An asparagine on one helix of the target, a TonB C-terminal domain-containing protein from Xanthomonadaceae, drew hydrogen bonds from several CDR2 side chains of the starting 121-residue nanobody. The nanobody's CDR3 loop paired with a target strand, and its framework rested against target loops.

Target sequence: MGFDQAKTLADENEASLSKETKSRLLQAQGNALGSAMTTCGRPGMDLSAFSVVFSLNADGSVAESWRKGETPLAQCVHQAISAYGLAGQWPTPFYTSIELSFNKP

Starting nanobody: QVQLQESGGGLVQPGGSLRLSCAASGFTVKDSQMSWVRQAPGEGREWVSVINGEDDDKYYVDSVKGRFTIARDNVKNTLYLLMDSLKSDDTAVYYCAKMTRESGKWTILYWGQGTQVTVSS

Co-folded model of the target and the binder:
């Protein structure tokens, strides 16, 4: 399965969630990103946008993952979130995506 | 319209303290994931700290753990960075940033103008 197919599954899965589960997903993603950016967001990183898709086990550990973006920041964030997980209770298999972009001052 | 304005920087001696402020308008700090990001002279940006809007979870780069505290005042709609035990390596322009998720995208939107912190003997 390639990135584009995984991303389509993530969009479909996220669209089917209840409001409560979407809120928990947003919170889990926010926590994973907070950890990843303070780990990976170092001087000299190329801030080009990138996307990652994760398939999650029921507890939110990462089963599989896909990345679109080859900068060192994209690679670091992909690895950091894969290790951190998206803690929660999820349908299985559950696909979700994190697309990250940066607006400059 | 979303706007961020940083203030509170200045010149301090090593070991000193500062409190940076980021006054926000056009959105509610309480509900937002927000960051402090710094840029030292001649270097790229470094994520110093992140606060998660809903659960108030806080994240710090290792070099500032135990010295810096991110906080917010929901009444004043203001984000803070409390900086203690300052070192010369903390010299940088400090920016406030807002993180937003829409349609599966996390975007760091809206950087302020920055506030200069200089730590020098």
């Amino acid at each position: 399965m390639g990135f584009d197919q995984a991303k389509t599954l993530a969009d479909e899965n996220e669209a089917s969630l209840s409001k409560e589960t979407k809120s928990r997903l947003l919170q889990a993603q926010g926590n994973a990103l907070g950890s990843a950016m303070t780990t990976c967001g170092r001087p000299g990183m190329d801030l080009s946008a990138f996307s990652v898709v994760f398939s999650l086990n029921a507890d939110g550990s990462v089963a599989e993952s896909w990345r679109k973006g080859e900068t060192p920041l994209a690679q670091c964030v992909h690895q950091a979130i894969s290790a951190y997980g998206l803690a929660g209770q999820w349908p299985t298999p559950f696909y979700t995506s994190i697309e990250l972009s940066f607006n400059k001052p | 319209q979303v706007q961020l304005q940083e203030s509170g920087g200045g010149l301090v001696q090593p070991g000193g303290s500062l409190r940076l402020s980021c006054a926000a308008s056009g959105f509610t700090v309480k509900d937002s994931q927000m960051s402090w990001v710094r840029q030292a002279p001649g270097e790229g940006r470094e994520w110093v700290s992140v606060i998660n809007g809903e659960d108030d979870d806080k994240y710090y780069v290792d070099s500032v753990k135990g010295r810096f505290t991110i906080a917010r005042d929901n009444v004043k709609n203001t984000l803070y960075l409390l900086m203690d035990s300052l070192k010369s390596d903390d010299t940088a322009v400090y920016y406030c940033a807002k993180m937003t998720r829409e349609s599966g995208k996390w975007t760091i939107l809206y950087w302020g103008q920055g506030t200069q912190v200089t730590v020098s003997s």

All structures and binding outcomes described here were computed, and none rests on a measured affinity. Residues are numbered sequentially along each chain rather than by an antibody convention, and all mutations were in the binder.

## Variant 1: L109D

Binder Leu109, in CDR3, lay against target Asn103. L109D yielded a binder predicted to be tighter, which became the parent. Asp109 kept the same contact, so the contacts did not explain the gain, although a polar side chain may suit this polar neighbour better.

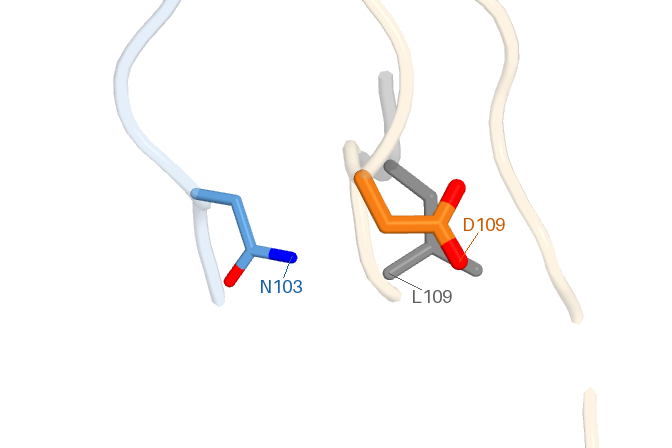
L109D beside target Asn103, with the old side chain in gray, the new one in orange and target residues in blue. Throughout, dashed lines are the polar contacts of just the one model drawn; the description keeps to bonds found in a majority of the models.

## Variant 2: G104S, I108V

In CDR3, Gly104 made a backbone hydrogen bond with target Glu99, while Ile108 paired with target Ser101 and Asn103 and leaned on Phe102. When G104S and I108V were introduced, predicted binding improved, and both were carried forward. All these contacts persisted, leaving the cause and each mutation's share unresolved.

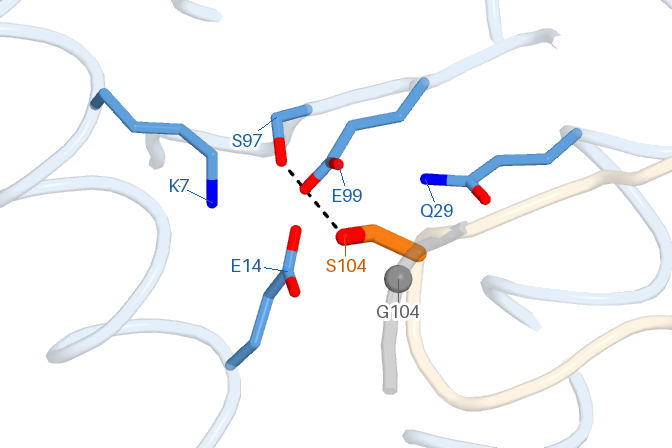
G104S with target Lys7, Glu14, Gln29, Ser97 and Glu99.

## Variant 3: Q33N, K105H

Gln33 in CDR1 rested on target Gly30 and hydrogen-bonded to its backbone, and Lys105 in CDR3 grazed target Glu99. Q33N with K105H was binding-neutral in the prediction, and the parent was retained. The shorter Asn33 scarcely reached Gly30, whereas His105 met Glu99 and bonded to target Ser101. Binder Arg101 also came near the like-charged target Lys22. These changes may have been minor or may have cancelled.

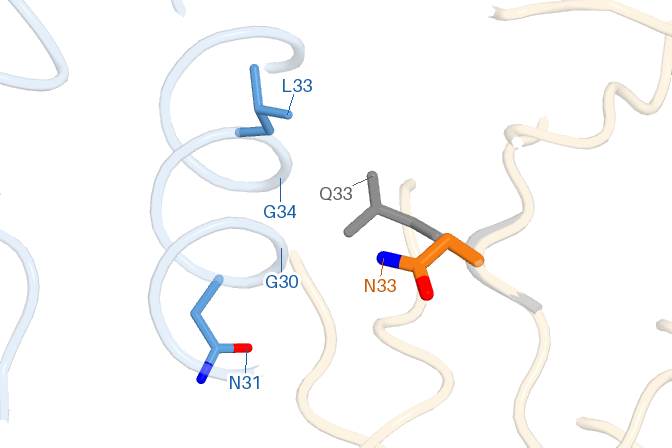
Q33N with target Gly30, Asn31, Leu33 and Gly34.

## Variant 4: V50N, T107N

Val50 in CDR2 covered target Gly34, and Thr107 in CDR3 hydrogen-bonded to target Ser101. Under V50N and T107N, the modelled interaction was disfavoured, and the pair was dropped. Asn107 kept its bond and Asn50 added one to the Gly34 backbone. Burying an amide against the helix may have cost more in lost hydration than the bond repaid, though neither mutation was tested alone.

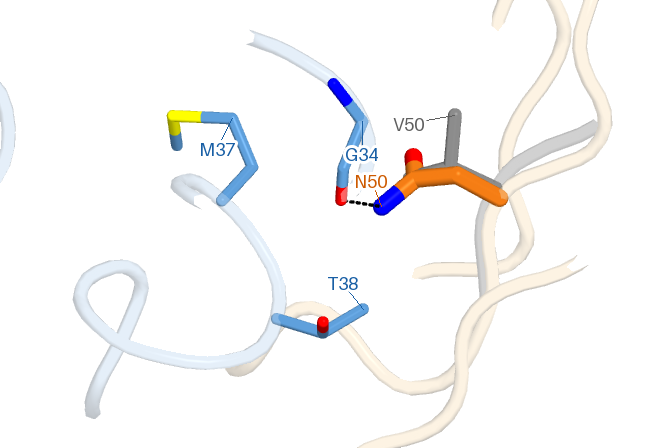
V50N with target Gly34, Met37 and Thr38.

## Variant 5: D57Y, Y59L, M99L, T107S

In CDR2, Asp57 and Tyr59 both hydrogen-bonded to target Asn31. Tyr59 also bonded to target Tyr84 and lay across Asn31, Gly34, Ser35 and Thr38. In CDR3, Met99 grazed target Leu33 and Leu100, and Thr107 bonded to target Ser101. The four mutations yielded a far looser predicted binder and were discarded. Leu59 reached only Gly34 and Ser35, and the other three new residues made glancing contacts. The lost hydrogen bonds and reduced coverage of the helix probably both contributed.

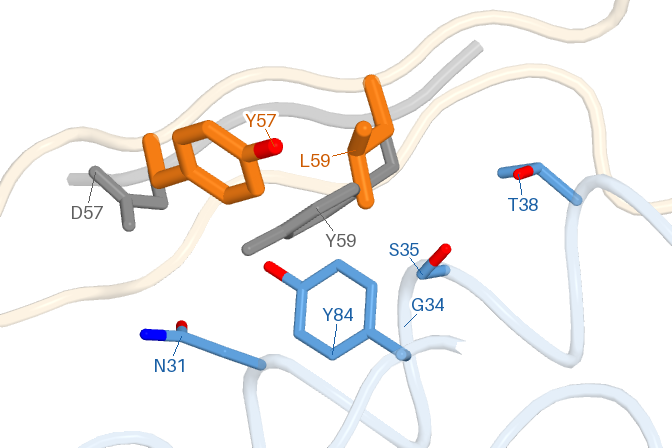
Y59L and D57Y with target Asn31, Gly34, Ser35, Thr38 and Tyr84.

## Variant 6: N52Y

Asn52 in CDR2 hydrogen-bonded to target Asn31 and the Gln27 backbone. With N52Y introduced, predicted binding stayed about the same, and the parent stood. Tyr52 settled against target Gln27 and Gly30, perhaps making up for its lost bonds and for contacts that binder Gln33 and Asp55 gave up.

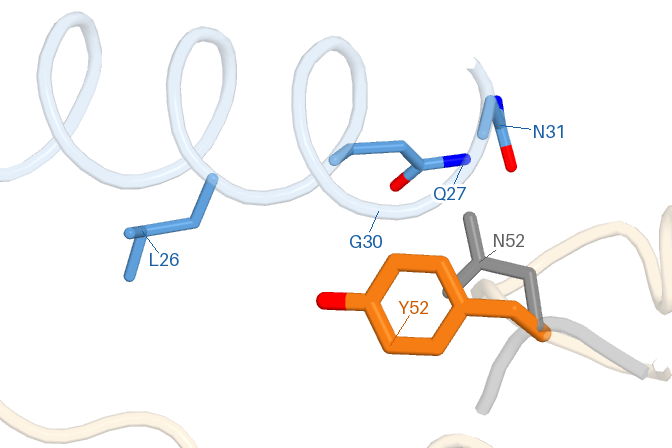
N52Y with target Leu26, Gln27, Gly30 and Asn31.

## Variant 7: V50T, N52Q, Y59F, S104N

Binder Val50, Asn52 and Tyr59 lined the target helix from Gln27 to Thr38, and binder Ser104 paired with target Glu99. The four mutations were computed to be binding-neutral and were not kept. Thr50 and Asn104 preserved the earlier contacts, and Gln52 lay against target Gly30 and Asn31. Phe59 lost the hydrogen bonds but still covered the helix, suggesting that the ring mattered more than the hydroxyl.

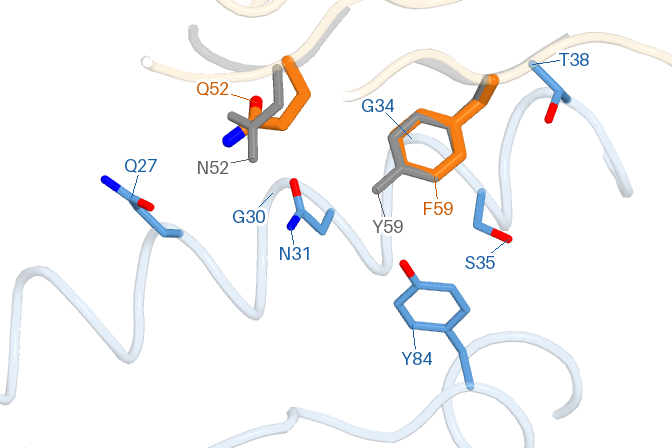
Y59F and N52Q with target Gln27, Gly30, Asn31, Gly34, Ser35, Thr38 and Tyr84.

## Variant 8: D55T, Y59I, S104A, W106N

In CDR2, Asp55 bonded to target Gln27 and Asn31, and Tyr59 spanned the helix. In CDR3, Ser104 and Trp106 paired with the strand, the tryptophan also contacting target Gln29, Gly30 and Leu33. Under these four mutations, the predicted interaction was strongly disfavoured, and the parent remained. Strand pairing survived, but Asn106 lost Gln29 and Gly30, and both Thr55 and Ile59 lost Asn31. Removing two large aromatic groups from the helix was a plausible cause.

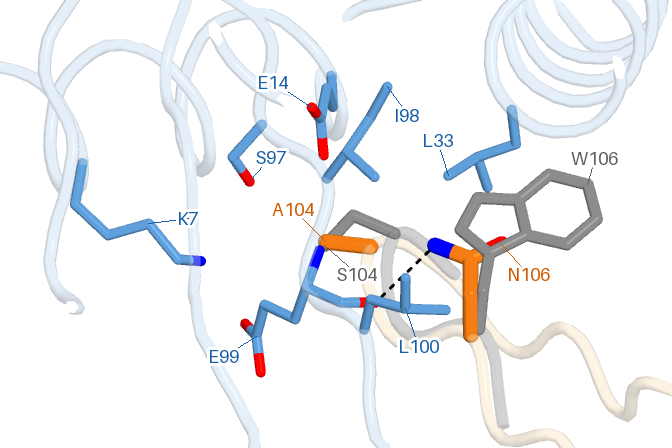
W106N and S104A with target Leu33, Ser97, Ile98, Glu99 and Leu100.

## Variant 9: D57N, Y59R, S103G, D109F

Binder Asp57 and Tyr59 held target Asn31, binder Ser103 brushed target Glu14, Lys22 and Leu26, and binder Asp109 met target Asn103. Together the mutations yielded a much looser binder in the model and were rejected. Asn57 and Phe109 kept their partners, while Gly103 had no lasting contact. Arg59 still bonded to target Tyr84 but left Asn31, hinting that a flexible, charged chain substituted poorly for the ring.

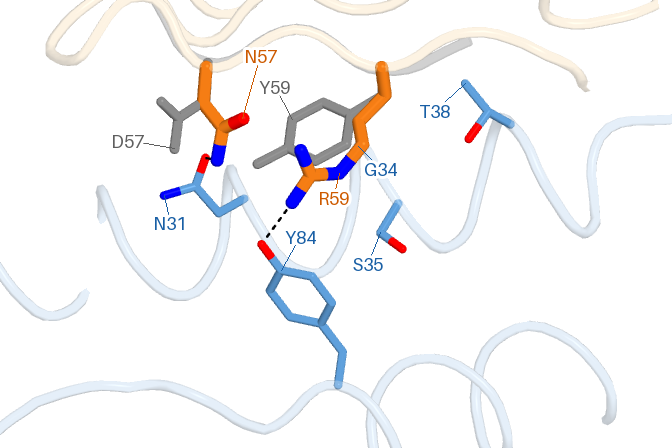
Y59R and D57N with target Asn31, Gly34, Ser35, Thr38 and Tyr84.

## Variant 10: D57Y, Y59T

Binder Asp57 and Tyr59 shared target Asn31, with Tyr59 also bonding to target Tyr84. When D57Y and Y59T were introduced, predicted binding hardly changed, and the parent was kept. Thr59 hydrogen-bonded to target Thr38 and the Gly34 backbone, while Tyr57 covered Asn31 and bonded to Tyr84. The pair appeared to divide the old tyrosine's role, which Tyr57 and Leu59 had not done in variant 5.

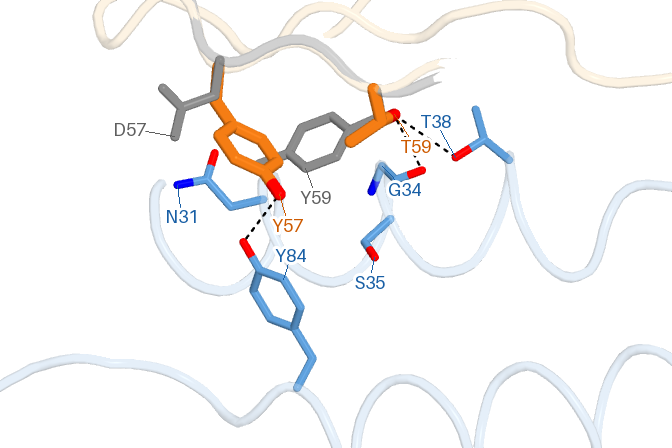
Y59T and D57Y with target Asn31, Gly34, Ser35, Thr38 and Tyr84.

## Variant 11: N52D

The amide of binder Asn52 bonded to target Asn31 and the Gln27 backbone. N52D alone was predicted to hinder binding severely and was discarded. Asp52 bonded to Gln27 and touched target Gly30 but lost Asn31. Because Tyr52 had lost Asn31 without penalty, charge was the likelier cause: a carboxylate is costly to bury, and this one joined a binder loop already carrying Glu54, Asp55, Asp56 and Asp57.

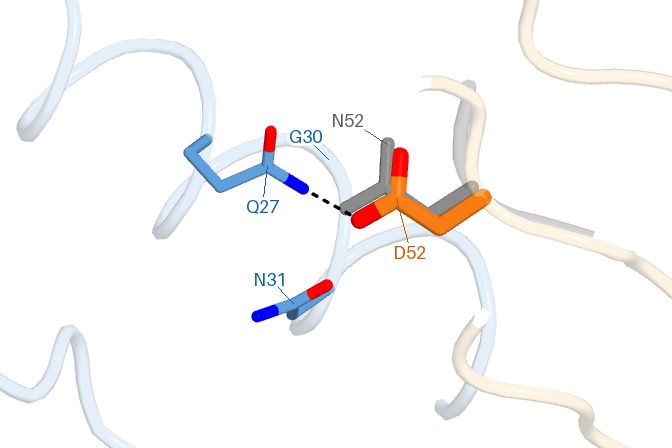
N52D with target Gln27, Gly30 and Asn31.

## Variant 12: D55G

Binder Asp55 hydrogen-bonded to target Gln27 and Asn31. Under D55G, the computed interaction was essentially unaffected, and the parent stayed. Gly55 only skimmed Gln27, so the aspartate's bonds may have been worth little more than bonds to water.

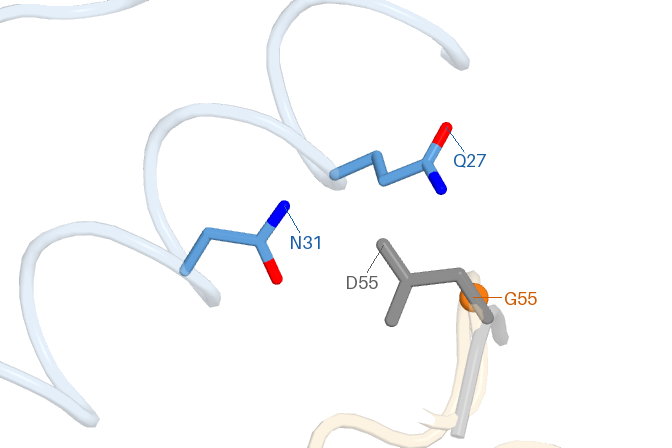
D55G with target Gln27 and Asn31.

## Variant 13: Y59L, S103V, K105L, D109T

Binder Tyr59 covered the target helix. In CDR3, Ser103 and Lys105 made faint contacts and Asp109 rested on target Asn103. This combination yielded a far weaker predicted binder and was dropped. Leu105 gained packing against target Glu99 and Leu100, but Val103 and Thr109 made little or no contact. Leu59 lost target Asn31, Thr38 and Tyr84, as in variant 5, making it the leading suspect, though it was never isolated.

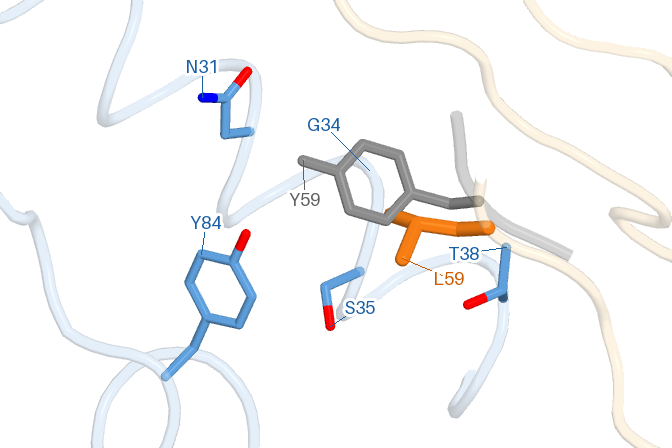
Y59L with target Asn31, Gly34, Ser35, Thr38 and Tyr84.

## Variant 14: Q33N

Binder Gln33 reached the backbone of target Gly30. With Q33N introduced alone, modelled binding stayed much the same, and the parent was unchanged. Asn33 made no persistent target contact, suggesting that this CDR1 hydrogen bond was dispensable.

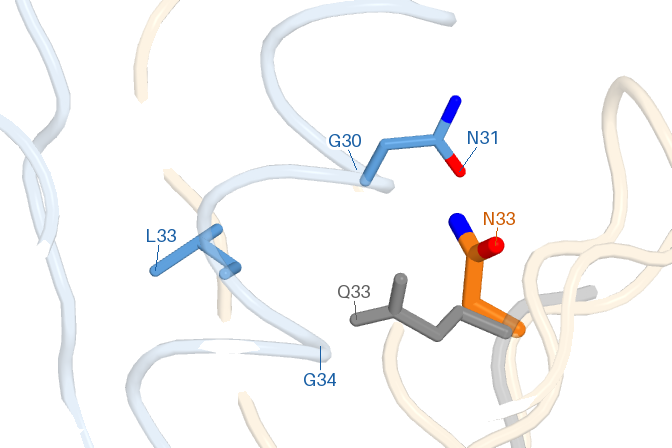
Q33N beside target Gly30, Asn31, Leu33 and Gly34.

## Variant 15: G53A, E54G, D57N, S103G

In CDR2, Gly53 had no stable contact, Glu54 lay on target Gln27 and Asp57 bonded to target Asn31. Ser103 in CDR3 touched the target only lightly. The four mutations were predicted to help binding, and this variant became the parent. Ala53 and Gly54 grazed Gln27, Asn57 kept its bond, Gly103 stood clear, and binder Tyr59 gained packing against target Tyr84. Removing two acidic groups from CDR2 may have helped, consistent with N52D, but no single mutation could be credited. D57N and S103G had also appeared in variant 9, pointing to Y59R or D109F as the liability there.

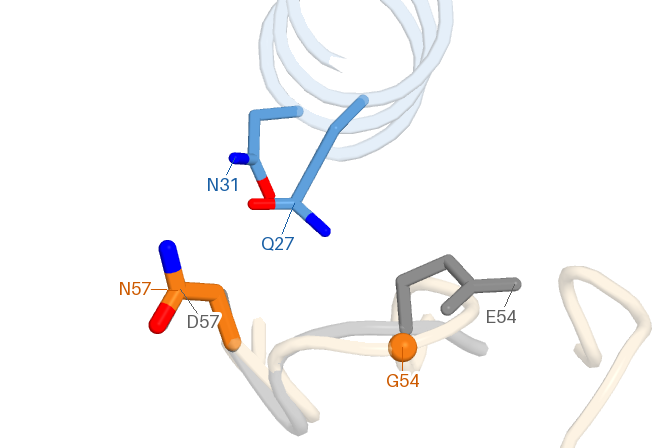
D57N and E54G with target Gln27 and Asn31.

## Variant 16: N57T, R101L

Binder Asn57 bonded to target Asn31, and Arg101 in CDR3 leaned on target Leu26. Under N57T and R101L, the predicted interaction was disfavoured, and neither was retained. Leu101 still met Leu26, but Thr57 nearly lost Asn31. The missing bond or the lost positive charge may have outweighed contacts gained elsewhere.

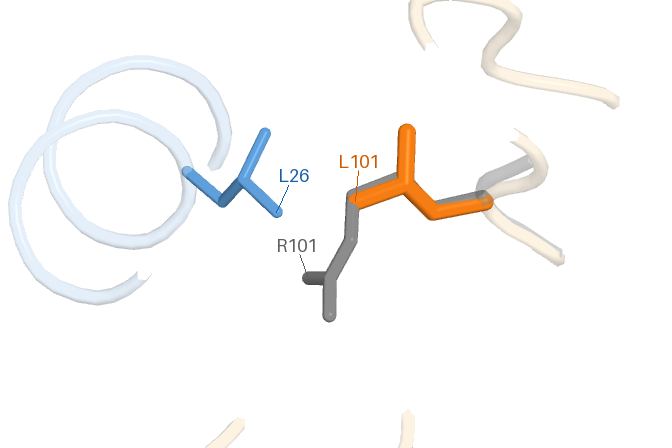
R101L with target Leu26.

## Variant 17: V29I, K30R, S32D, N57R

Val29, Lys30 and Ser32 in CDR1 had no lasting target contacts, while binder Asn57 bonded to target Asn31. The mutations yielded a binder predicted to be about equivalent to the parent, which was kept. The new CDR1 residues stayed off the target, and Arg57 lay against Asn31 without the bond, suggesting that packing could suffice there.

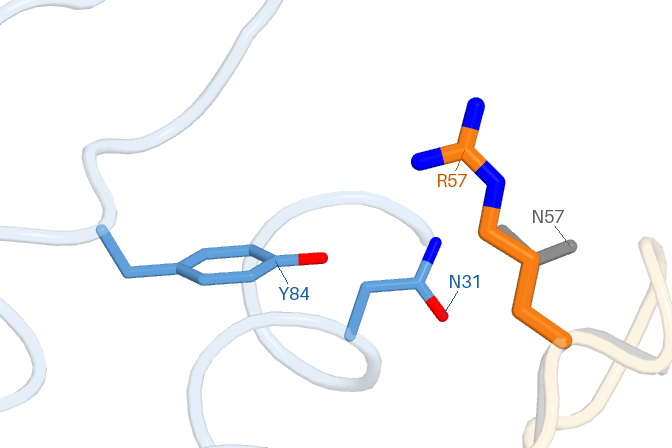
N57R with target Asn31 and Tyr84.

## Final design

Variant 15 was the best overall, with a confidently modelled interface and predicted binding far better than that of the starting nanobody. It carried G53A, E54G, D57N, S103G, G104S, I108V and L109D.

Final nanobody: QVQLQESGGGLVQPGGSLRLSCAASGFTVKDSQMSWVRQAPGEGREWVSVINAGDDNKYYVDSVKGRFTIARDNVKNTLYLLMDSLKSDDTAVYYCAKMTREGSKWTVDYWGQGTQVTVSS

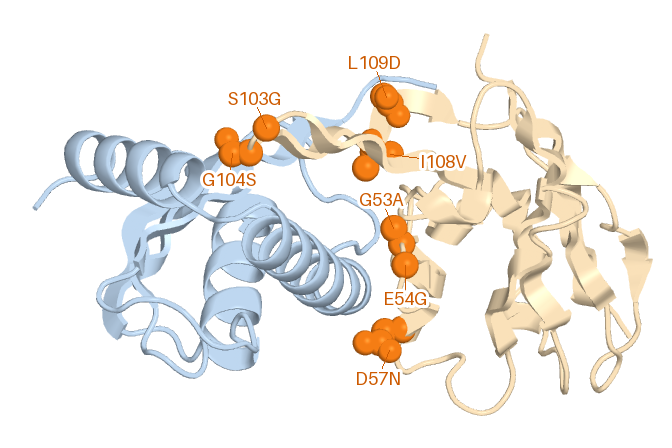
The final complex, with the target in pale blue, the binder in pale orange and side chains that differ from the start as orange spheres.

## What the target wants

The predictions favoured a binder that held both the target's strand and its helix. Binder positions 104, 106 and 108 paired through their backbones with target Glu99, Ser101 and Asn103, while Trp106 reached across to the helix. Small side chains at 104 and 108 and aspartate at 109 suited this arrangement. Framework Trp47 covered target Met37, Gly41 and Phe102, and framework Trp111 met target Pro105, though neither was varied.

On the helix, the predictions favoured an aromatic ring against target Asn31, supplied by binder Tyr59 or Phe59, or by Tyr57 paired with Thr59. They also favoured valine or threonine at binder position 50, an uncharged residue at 52, a side chain at 57 that stayed against Asn31, and a less acidic CDR2. The hydrogen bonds of binder Gln33 and Asp55 appeared optional. Aspartate at 52 was the clearest choice to avoid. Leucine, isoleucine or arginine at 59, loss of Trp106, and the pairs V50N with T107N and N57T with R101L were also disfavoured, although that evidence came only from combined mutations.